The target is a MerR HTH family regulatory protein from an unclassified Streptomyces, possibly just one domain of it.

Target sequence: MDLSDLQSRLWTAQEAAEAAGVEPNTVRNWKYRGHLPQARTESGRPMTTPAGQPLFRATDVIRAERTTRARARRTYGMPATTTV

Starting nanobody, numbered sequentially along the chain: QVQLVESGGGLVQAGGSLRLSCVVSGSISDYLSIGWYRQAPGKQRELVAAIIGRNRTEYVDSVKGRFTISKDNAKKTVYLQMNSLKPEDTADYFCNLDPLDDLEAQVWGQGTQVTVSS

Folding the sequences together gives this model.
Amino acid sequence: MDLSDLQSRLWTAQEAAEAAGVEPNTVRNWKYRGHLPQARTESGRPMTTPAGQPLFRATDVIRAERTTRARARRTYGMPATTTV
Amino acid sequence: QVQLVESGGGLVQAGGSLRLSCVVSGSISDYLSIGWYRQAPGKQRELVAAIIGRNRTEYVDSVKGRFTISKDNAKKTVYLQMNSLKPEDTADYFCNLDPLDDLEAQVWGQGTQVTVSS
């Protein structure tokens, strides 16, 4: 297995939460607040699991997490922390 | 530009342990994953373990339960703890960073050799 497909990988809120180190409700809140778009097909239809759960692109999830963490640091004056 | 420097490889008997380190230096841009690949003579390079995003980890099946990837953000270091080593784990181990922007190239270290004797 390799990670070459990661740029196109889709995650549920649960999987996104694992990757981002947050609770699934935080991922849903990102979606609600407009920080995390639901993935869409080329025709523009929202992508879901067969059960209807929203899907998110892995890269969008990681961008949402990094943007939210950066804003928290500036807002609260906390020292910058380099994440590996 | 990001640079990756591996260390911790060496010769170890089967059943033994090693800890690999990957020190990340330079300007760090947003990245999708950071992890370890390995390449044995005559084989293709394969994923061993990676941290994806902040906390998601993935492992190749042959190392699950034996290897653990971890990070120390203060030291800008990613570790691979390798326990219960087998001769099949003998390979050159490479640290890899996959940038978040798919137009940017992956960054590779120069590798550290692990040799497991029976």
């Amino acid at each position: 297995m390799d990670l070459s497909d990661l740029q196109s990988r889709l995650w549920t809120a649960q999987e996104a939460a694992e990757a981002a180190g947050v609770e699934p409700n935080t991922v849903r809140n990102w979606k609600y607040r407009g920080h995390l778009p639901q993935a869409r097909t080329e025709s523009g239809r929202p992508m879901t699991t067969p059960a209807g759960q929203p899907l998110f692109r892995a890269t969008d999830v990681i961008r949402a997490e990094r943007t939210t963490r950066a804003r928290a640091r500036r807002t609260y004056g906390m020292p910058a922390t380099t994440t590996v | 530009q990001v640079q990756l420097v591996e260390s911790g490889g060496g010769l170890v008997q089967a059943g033994g342990s090693l800890r690999l380190s990957c020190v990340v230096s330079g300007s760090i841009s947003d990245y999708l994953s950071i992890g370890w690949y390995r390449q044995a003579p005559g084989k293709q390079r394969e994923l061993v373990a990676a941290i994806i995003g902040r906390n998601r980890t993935e492992y190749v099946d042959s190392v699950k339960g034996r290897f653990t990837i971890s990070k120390d953000n203060a030291k800008k270091t990613v570790y691979l703890q390798m326990n219960s080593l087998k001769p099949e784990d003998t390979a050159d181990y490479f640290c890899n960073l996959d940038p978040l922007d798919d137009l940017e190239a992956q960054v590779w270290g120069q590798g550290t050799q692990v040799t497991v004797s029976s």

The structures and binding effects described here may be plausible, but all are computed and none is measured.

What does D30N do, in CDR1 of the binder, where Asp30 only grazes the target's Arg66?

Result: The mutant ranks about level with the starting design, which remains the running best. Asn30 grazes the same arginine, and a few contacts come and go elsewhere. The negative charge seems to contribute little at this distance.

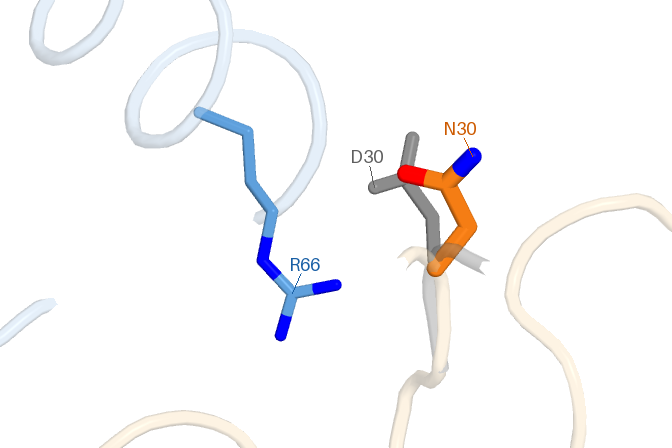
D30N beside the target's Arg66, with the old side chain in gray, the new one in orange and target residues in blue. Only one of the repeated predictions is pictured each time, with dashes for its possible hydrogen bonds; some don't hold up in repeat predictions, and the text doesn't count them.

What happens with Y31F, R54I and E104D together? The binder's Tyr31 rests against target Val84 and hydrogen-bonds to its backbone. In CDR2, Arg54 makes a backbone hydrogen bond with target Ala19, touches Ala20 and forms a salt bridge with Glu65, close to the like-charged Arg69. Glu104 in CDR3 has no lasting contact.

Result: Predicted binding is weaker, and no reliable pose emerges. Losing the tyrosine hydroxyl and the salt bridge together may matter, but the substitutions cannot be judged separately.

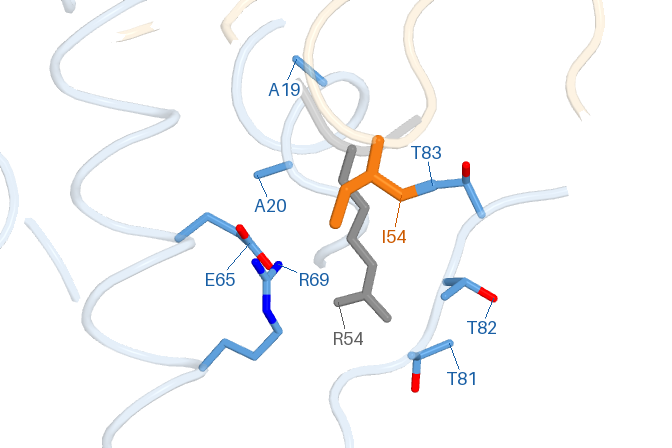
R54I with target Ala19, Ala20, Glu65 and Arg69.

How do I34V, G53T and R54G fare? The binder's Ile34 makes no consistent contact, Gly53 brushes target Ala19 and Ile62, and Arg54 pairs with target Glu65.

Result: This mutant ranks lower than the running best, with its placement uncertain. Possibly a branched threonine crowds the space that glycine leaves open, while the new glycine next door loosens the loop.

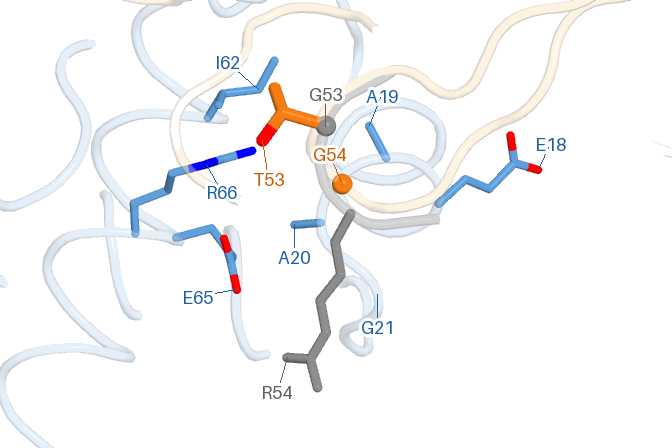
R54G and G53T laid onto the earlier pose, near target Ala19, Ile62 and Glu65.

What about Y31F with I34A and D101S? Of these binder residues, only Tyr31 holds a steady contact, with target Val84.

Result: The mutant is predicted to bind much more weakly. There is no dependable pose to explain why. Position 34 usually points into a nanobody's core, so shrinking it to alanine could undermine CDR1.

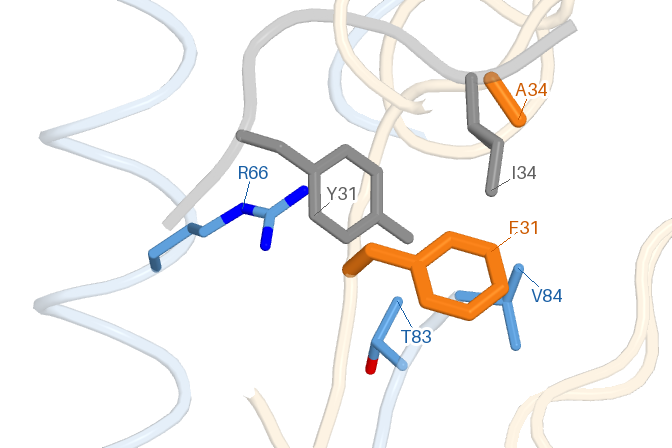
Y31F and I34A laid onto the earlier pose, with target Arg66, Thr83 and Val84.

How does Y31F behave alongside G53L and Y59R? The binder's Tyr31 lies on target Val84, Gly53 skims Ala19 and Ile62, and Tyr59 just reaches Met1.

Result: It ranks far lower, and the complex cannot be modelled with confidence. This is another loss involving Gly53, which hints at little room there, though the other substitutions may share responsibility.

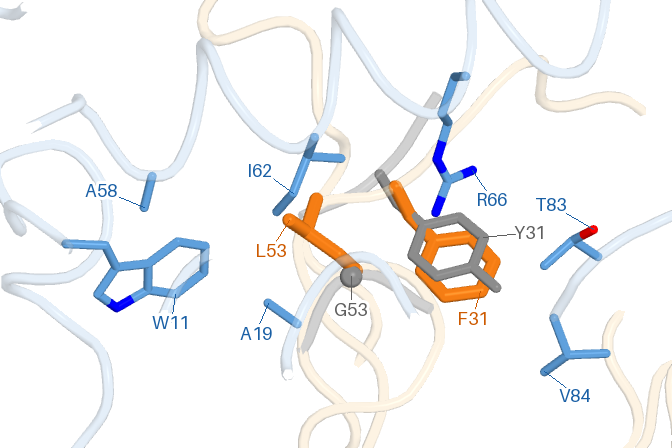
G53L and Y31F laid onto the earlier pose, with target Trp11, Ala19, Ile62 and Val84.

What comes of L32F, S33Y and G53P? The binder's Leu32 nestles among Leu6, Gln7, Thr59 and Ile62 of the target's helices. Ser33 lightly touches target Leu3 and Leu6, and Gly53 sits by Ala19 and Ile62.

Result: Predicted binding is much weaker, with no trustworthy pose. Three larger side chains may overfill the interface, and proline could also distort CDR2.

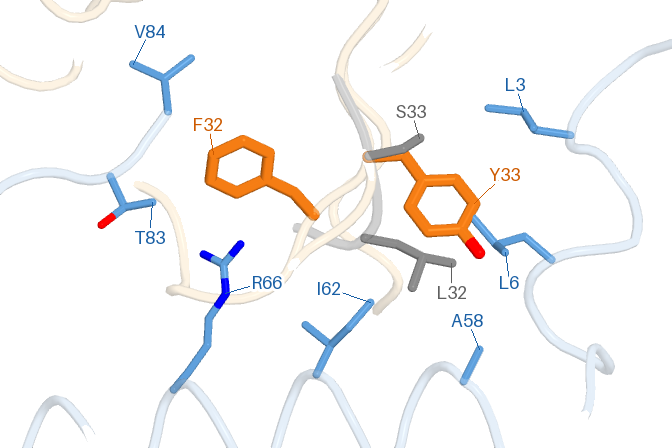
L32F and S33Y laid onto the earlier pose, near target Leu3, Leu6, Ala58 and Ile62.

What if S29D, Y31F and L32F are combined in CDR1? The binder's Ser29 has no stable contact, Tyr31 holds target Val84, and Leu32 occupies the patch around target Leu6 and Ile62.

Result: The mutant ranks higher and becomes the running best, so all three substitutions carry forward. The pose shifts. Phe32 keeps the leucine's partners and adds target Ala58, while Phe31 leaves Val84 and only grazes Arg66. Asp29 just reaches target Arg69, and Asp30 now forms a salt bridge with it. The binder's Asp98 gains a hydrogen bond to target Gln7, while Asn55 loses its backbone bond to target Ala19.

Fuller coverage of a largely nonpolar patch and an acidic loop facing arginines are both plausible reasons, but no substitution is tested alone. Y31F and L32F also appear in lower-ranking mutants, so their company evidently matters.

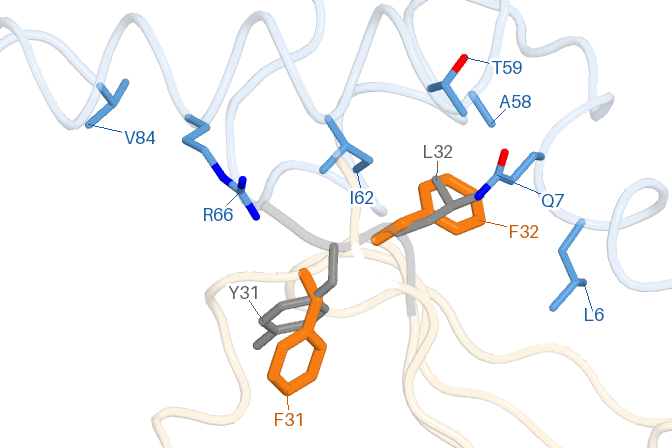
L32F and Y31F with target Leu6, Gln7, Ala58, Thr59, Ile62, Arg66 and Val84.

How do R54I, R56Y and A105N affect this design? The binder's Arg54 bonds to the backbone of target Ala19, lies against Ala20 and Gly21, and pairs with Glu65. Arg56 stretches across target Trp11, Glu15, Glu18 and Ala19, with a salt bridge to Glu18. Ala105 has no regular partner.

Result: Predicted binding is essentially unchanged, and the running best stays. Ile54 retains the backbone bond and the Ala20 contact, Tyr56 covers Trp11, Glu18 and Ala19, and Asn105 finds no partner. Both arginine salt bridges disappear, though the binder's Asp30 gains one with target Arg66. Packing may count for more than charge at positions 54 and 56.

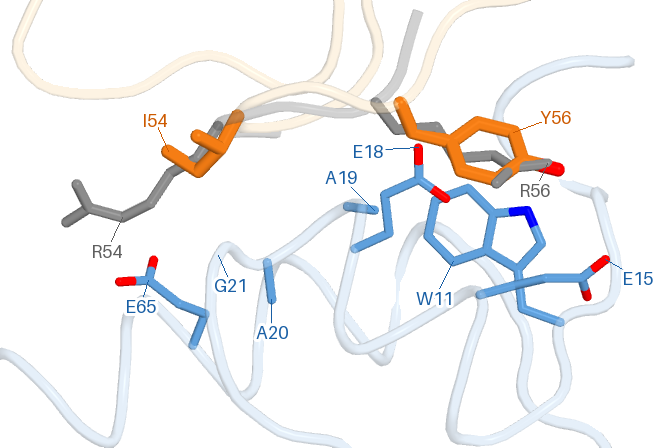
R56Y and R54I with target Trp11, Glu18, Ala19, Ala20 and Glu65.

What does D30N do now that the binder's Asp30 has a salt bridge to target Arg69 and a backbone hydrogen bond to Arg66?

Result: The ranking hardly moves, and the substitution is not kept. Asn30 loses the salt bridge but hydrogen-bonds to Arg66. A neutral polar group appears to serve as well as an acid.

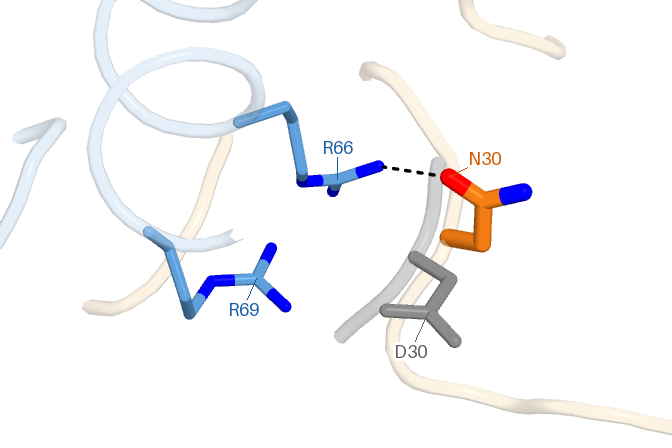
D30N with target Arg66 and Arg69.

What is the effect of R56Y alone, where the binder's arginine spans target Trp11, Glu15 and Ala19 and pairs with Glu18?

Result: The mutant is predicted to bind about as tightly as the running best, which stands. Tyr56 gives up Glu18 but still lies against the other three residues. Its ring probably replaces the packing supplied by arginine's long side chain.

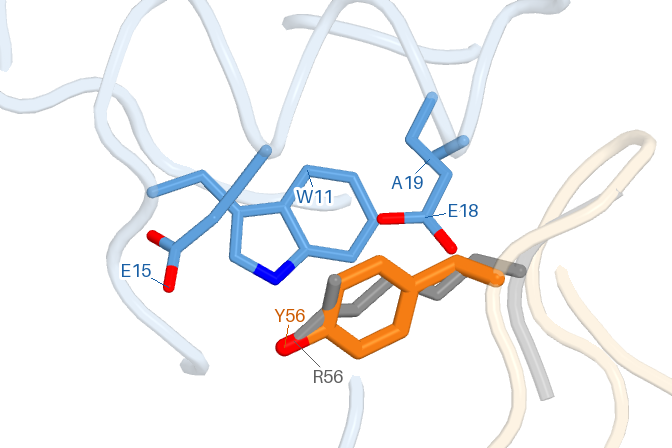
R56Y with target Trp11, Glu15, Glu18 and Ala19.

And R54I alone, replacing the binder arginine that bonds to target Ala19 and sits between Glu65 and Arg69?

Result: It ranks about the same and is not carried forward. Ile54 preserves the backbone bond to Ala19 and touches target Ala20, Gly21 and Glu65. Losing the attraction to Glu65 may be offset by relieving repulsion from Arg69. This also suggests that R54I by itself does not account for the earlier loss with Y31F and E104D, although CDR1 has since changed.

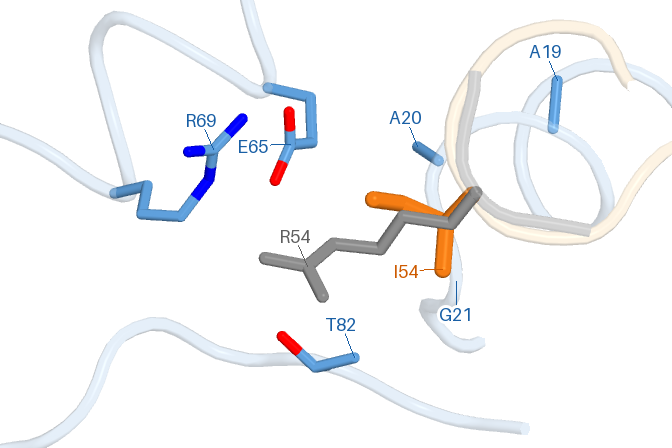
R54I with target Ala19, Ala20, Gly21, Glu65 and Arg69.

What follows from I52L in CDR2, where the binder's isoleucine sits against target Leu6 and Trp11?

Result: Predicted binding is much stronger, and this mutant becomes the running best. Leu52 touches the same two residues, so its own contacts do not explain the gain. Elsewhere, the binder's Arg54 adds a hydrogen bond to the backbone of target Ala20, Glu58 settles against target Arg9, and Pro99 gains a backbone hydrogen bond to target Arg66. Leucine branches farther from the backbone than isoleucine, which may suit this hydrophobic spot and let the binder seat better.

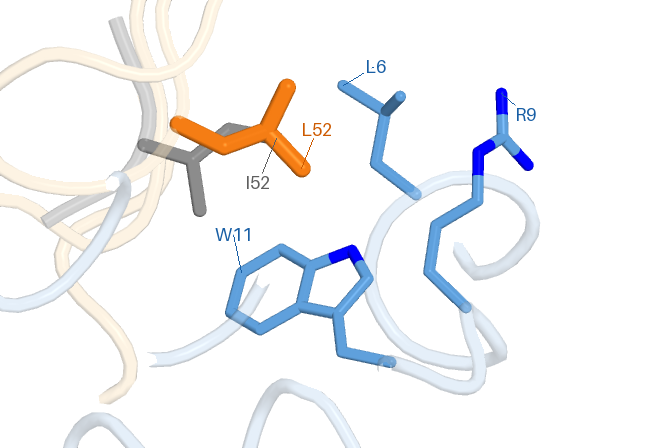
I52L with target Leu6, Arg9 and Trp11.

How does the design respond to G53P, E58Y and L100I? The binder's Gly53 is just in reach of target Ala19 and Ile62, and Glu58 forms a salt bridge with Arg9. In CDR3, Leu100 lies against target Thr59, Ile62 and Arg63, with a backbone hydrogen bond to Arg66.

Result: The mutant ranks far below the running best and has no convincing pose. Removing the acid or reshaping the leucine could each hurt. Every mutant that replaces Gly53 also ranks lower, though that change never comes alone.

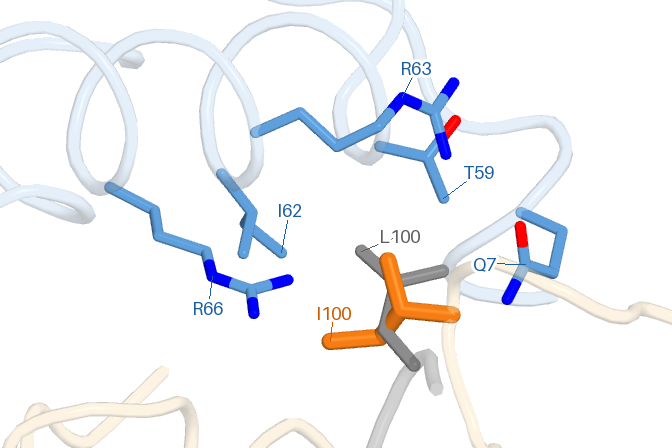
L100I with target Thr59, Ile62, Arg63 and Arg66.

What about D98P, at the start of CDR3, where the binder's aspartate hydrogen-bonds to target Gln7?

Result: The mutant is predicted to bind far more weakly, and its pose is unresolved. Proline cannot supply that side-chain bond, and directly before Pro99 it may force the loop into an unsuitable shape. Either effect could be responsible.

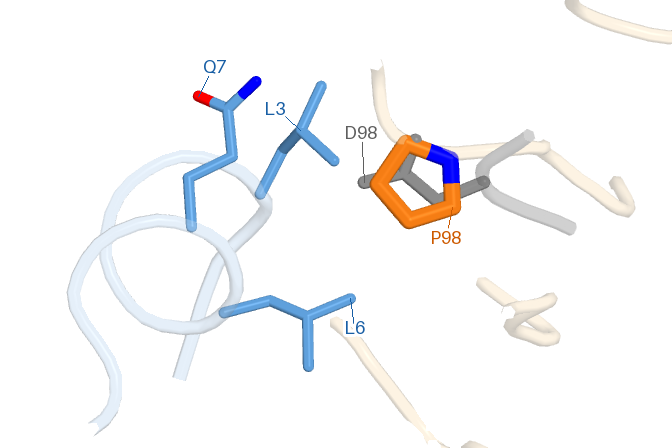
D98P with target Leu3, Leu6 and Gln7.

What does N55Y do in CDR2, where the binder's asparagine leans on target Glu18?

Result: There is no real change in predicted binding, so the running best is retained. Tyr55 keeps the Glu18 contact and also reaches target Gly21. The site seems open enough to accept a ring without rewarding it.

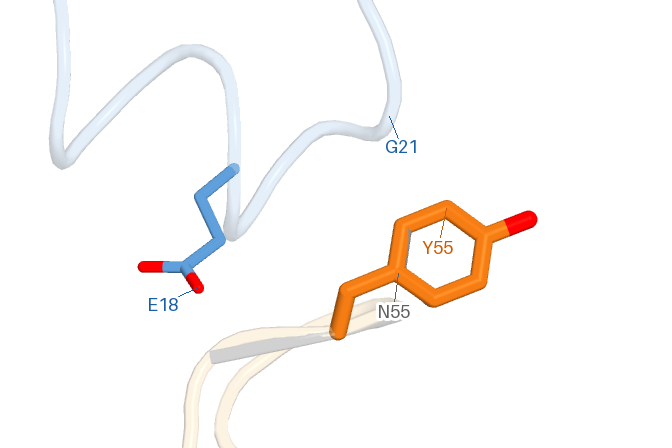
N55Y with target Glu18 and Gly21.

What happens when R56Y joins P99W and L100Y? The binder's Arg56 lies over target Trp11 and Ala19 and now forms salt bridges with both Glu15 and Glu18. Pro99 and Leu100 each make a backbone hydrogen bond to target Arg66, and Leu100 fits against Thr59, Ile62 and Arg63.

Result: The mutant ranks far lower. Tyr56 still covers Trp11, Glu15 and Ala19, but Trp99 only skims Arg66, and Tyr100 touches Gln7 and Thr59 while losing Ile62 and Arg63. Both backbone bonds to Arg66 vanish. Because R56Y alone makes little difference in an earlier background, the bulky CDR3 pair is the likelier cause.

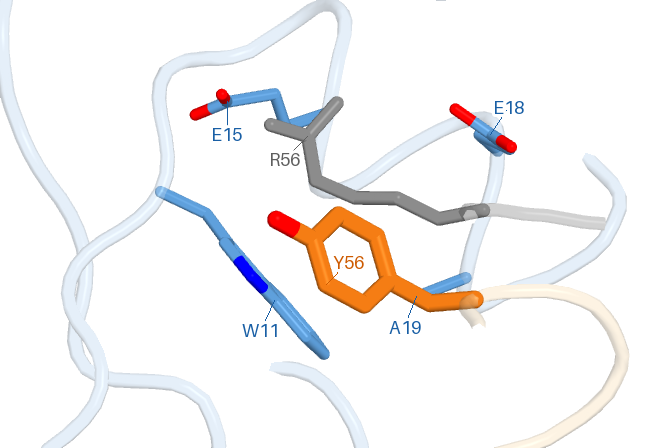
R56Y with target Trp11, Glu15, Glu18 and Ala19.

The best design overall carries S29D, Y31F, L32F and I52L. It has a confidently modelled interface and is predicted to bind much more tightly than the starting nanobody.

Final sequence: QVQLVESGGGLVQAGGSLRLSCVVSGSIDDFFSIGWYRQAPGKQRELVAAILGRNRTEYVDSVKGRFTISKDNAKKTVYLQMNSLKPEDTADYFCNLDPLDDLEAQVWGQGTQVTVSS

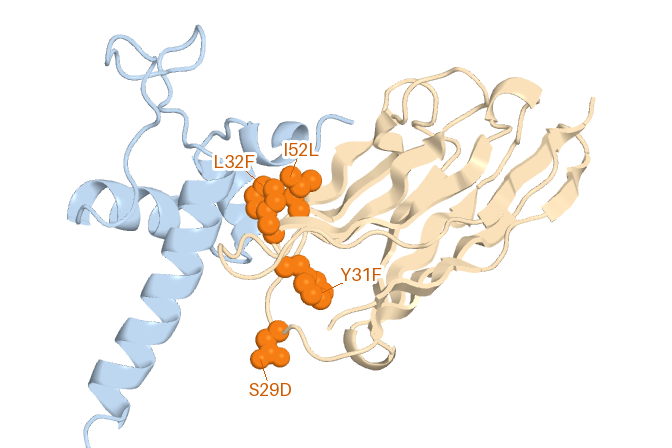
The whole final complex, with the target in pale blue, the binder in pale orange and side chains that differ from the start as orange spheres.

What does this target want from a binder? The predictions favor well-fitted hydrophobic side chains on the surface formed by its Leu6, Trp11, Ala58, Thr59 and Ile62. Leucine at binder position 52 is the clearest preference. Phenylalanine at 32, supported only in combination with Asp29 and Phe31, and leucine at 100 cover the rest of that surface.

Around it, the favored design pairs binder Asp98 with target Gln7, Glu58 with Arg9, and the CDR3 backbone with Arg66. Other binder positions are more forgiving: 30 accepts aspartate or asparagine, 54 arginine or isoleucine, 55 asparagine or tyrosine, and 56 arginine or tyrosine, so not every salt bridge is needed. The predictions argue against proline at 98 and, less directly, against replacing Gly53 or putting large aromatics at 99 and 100 together.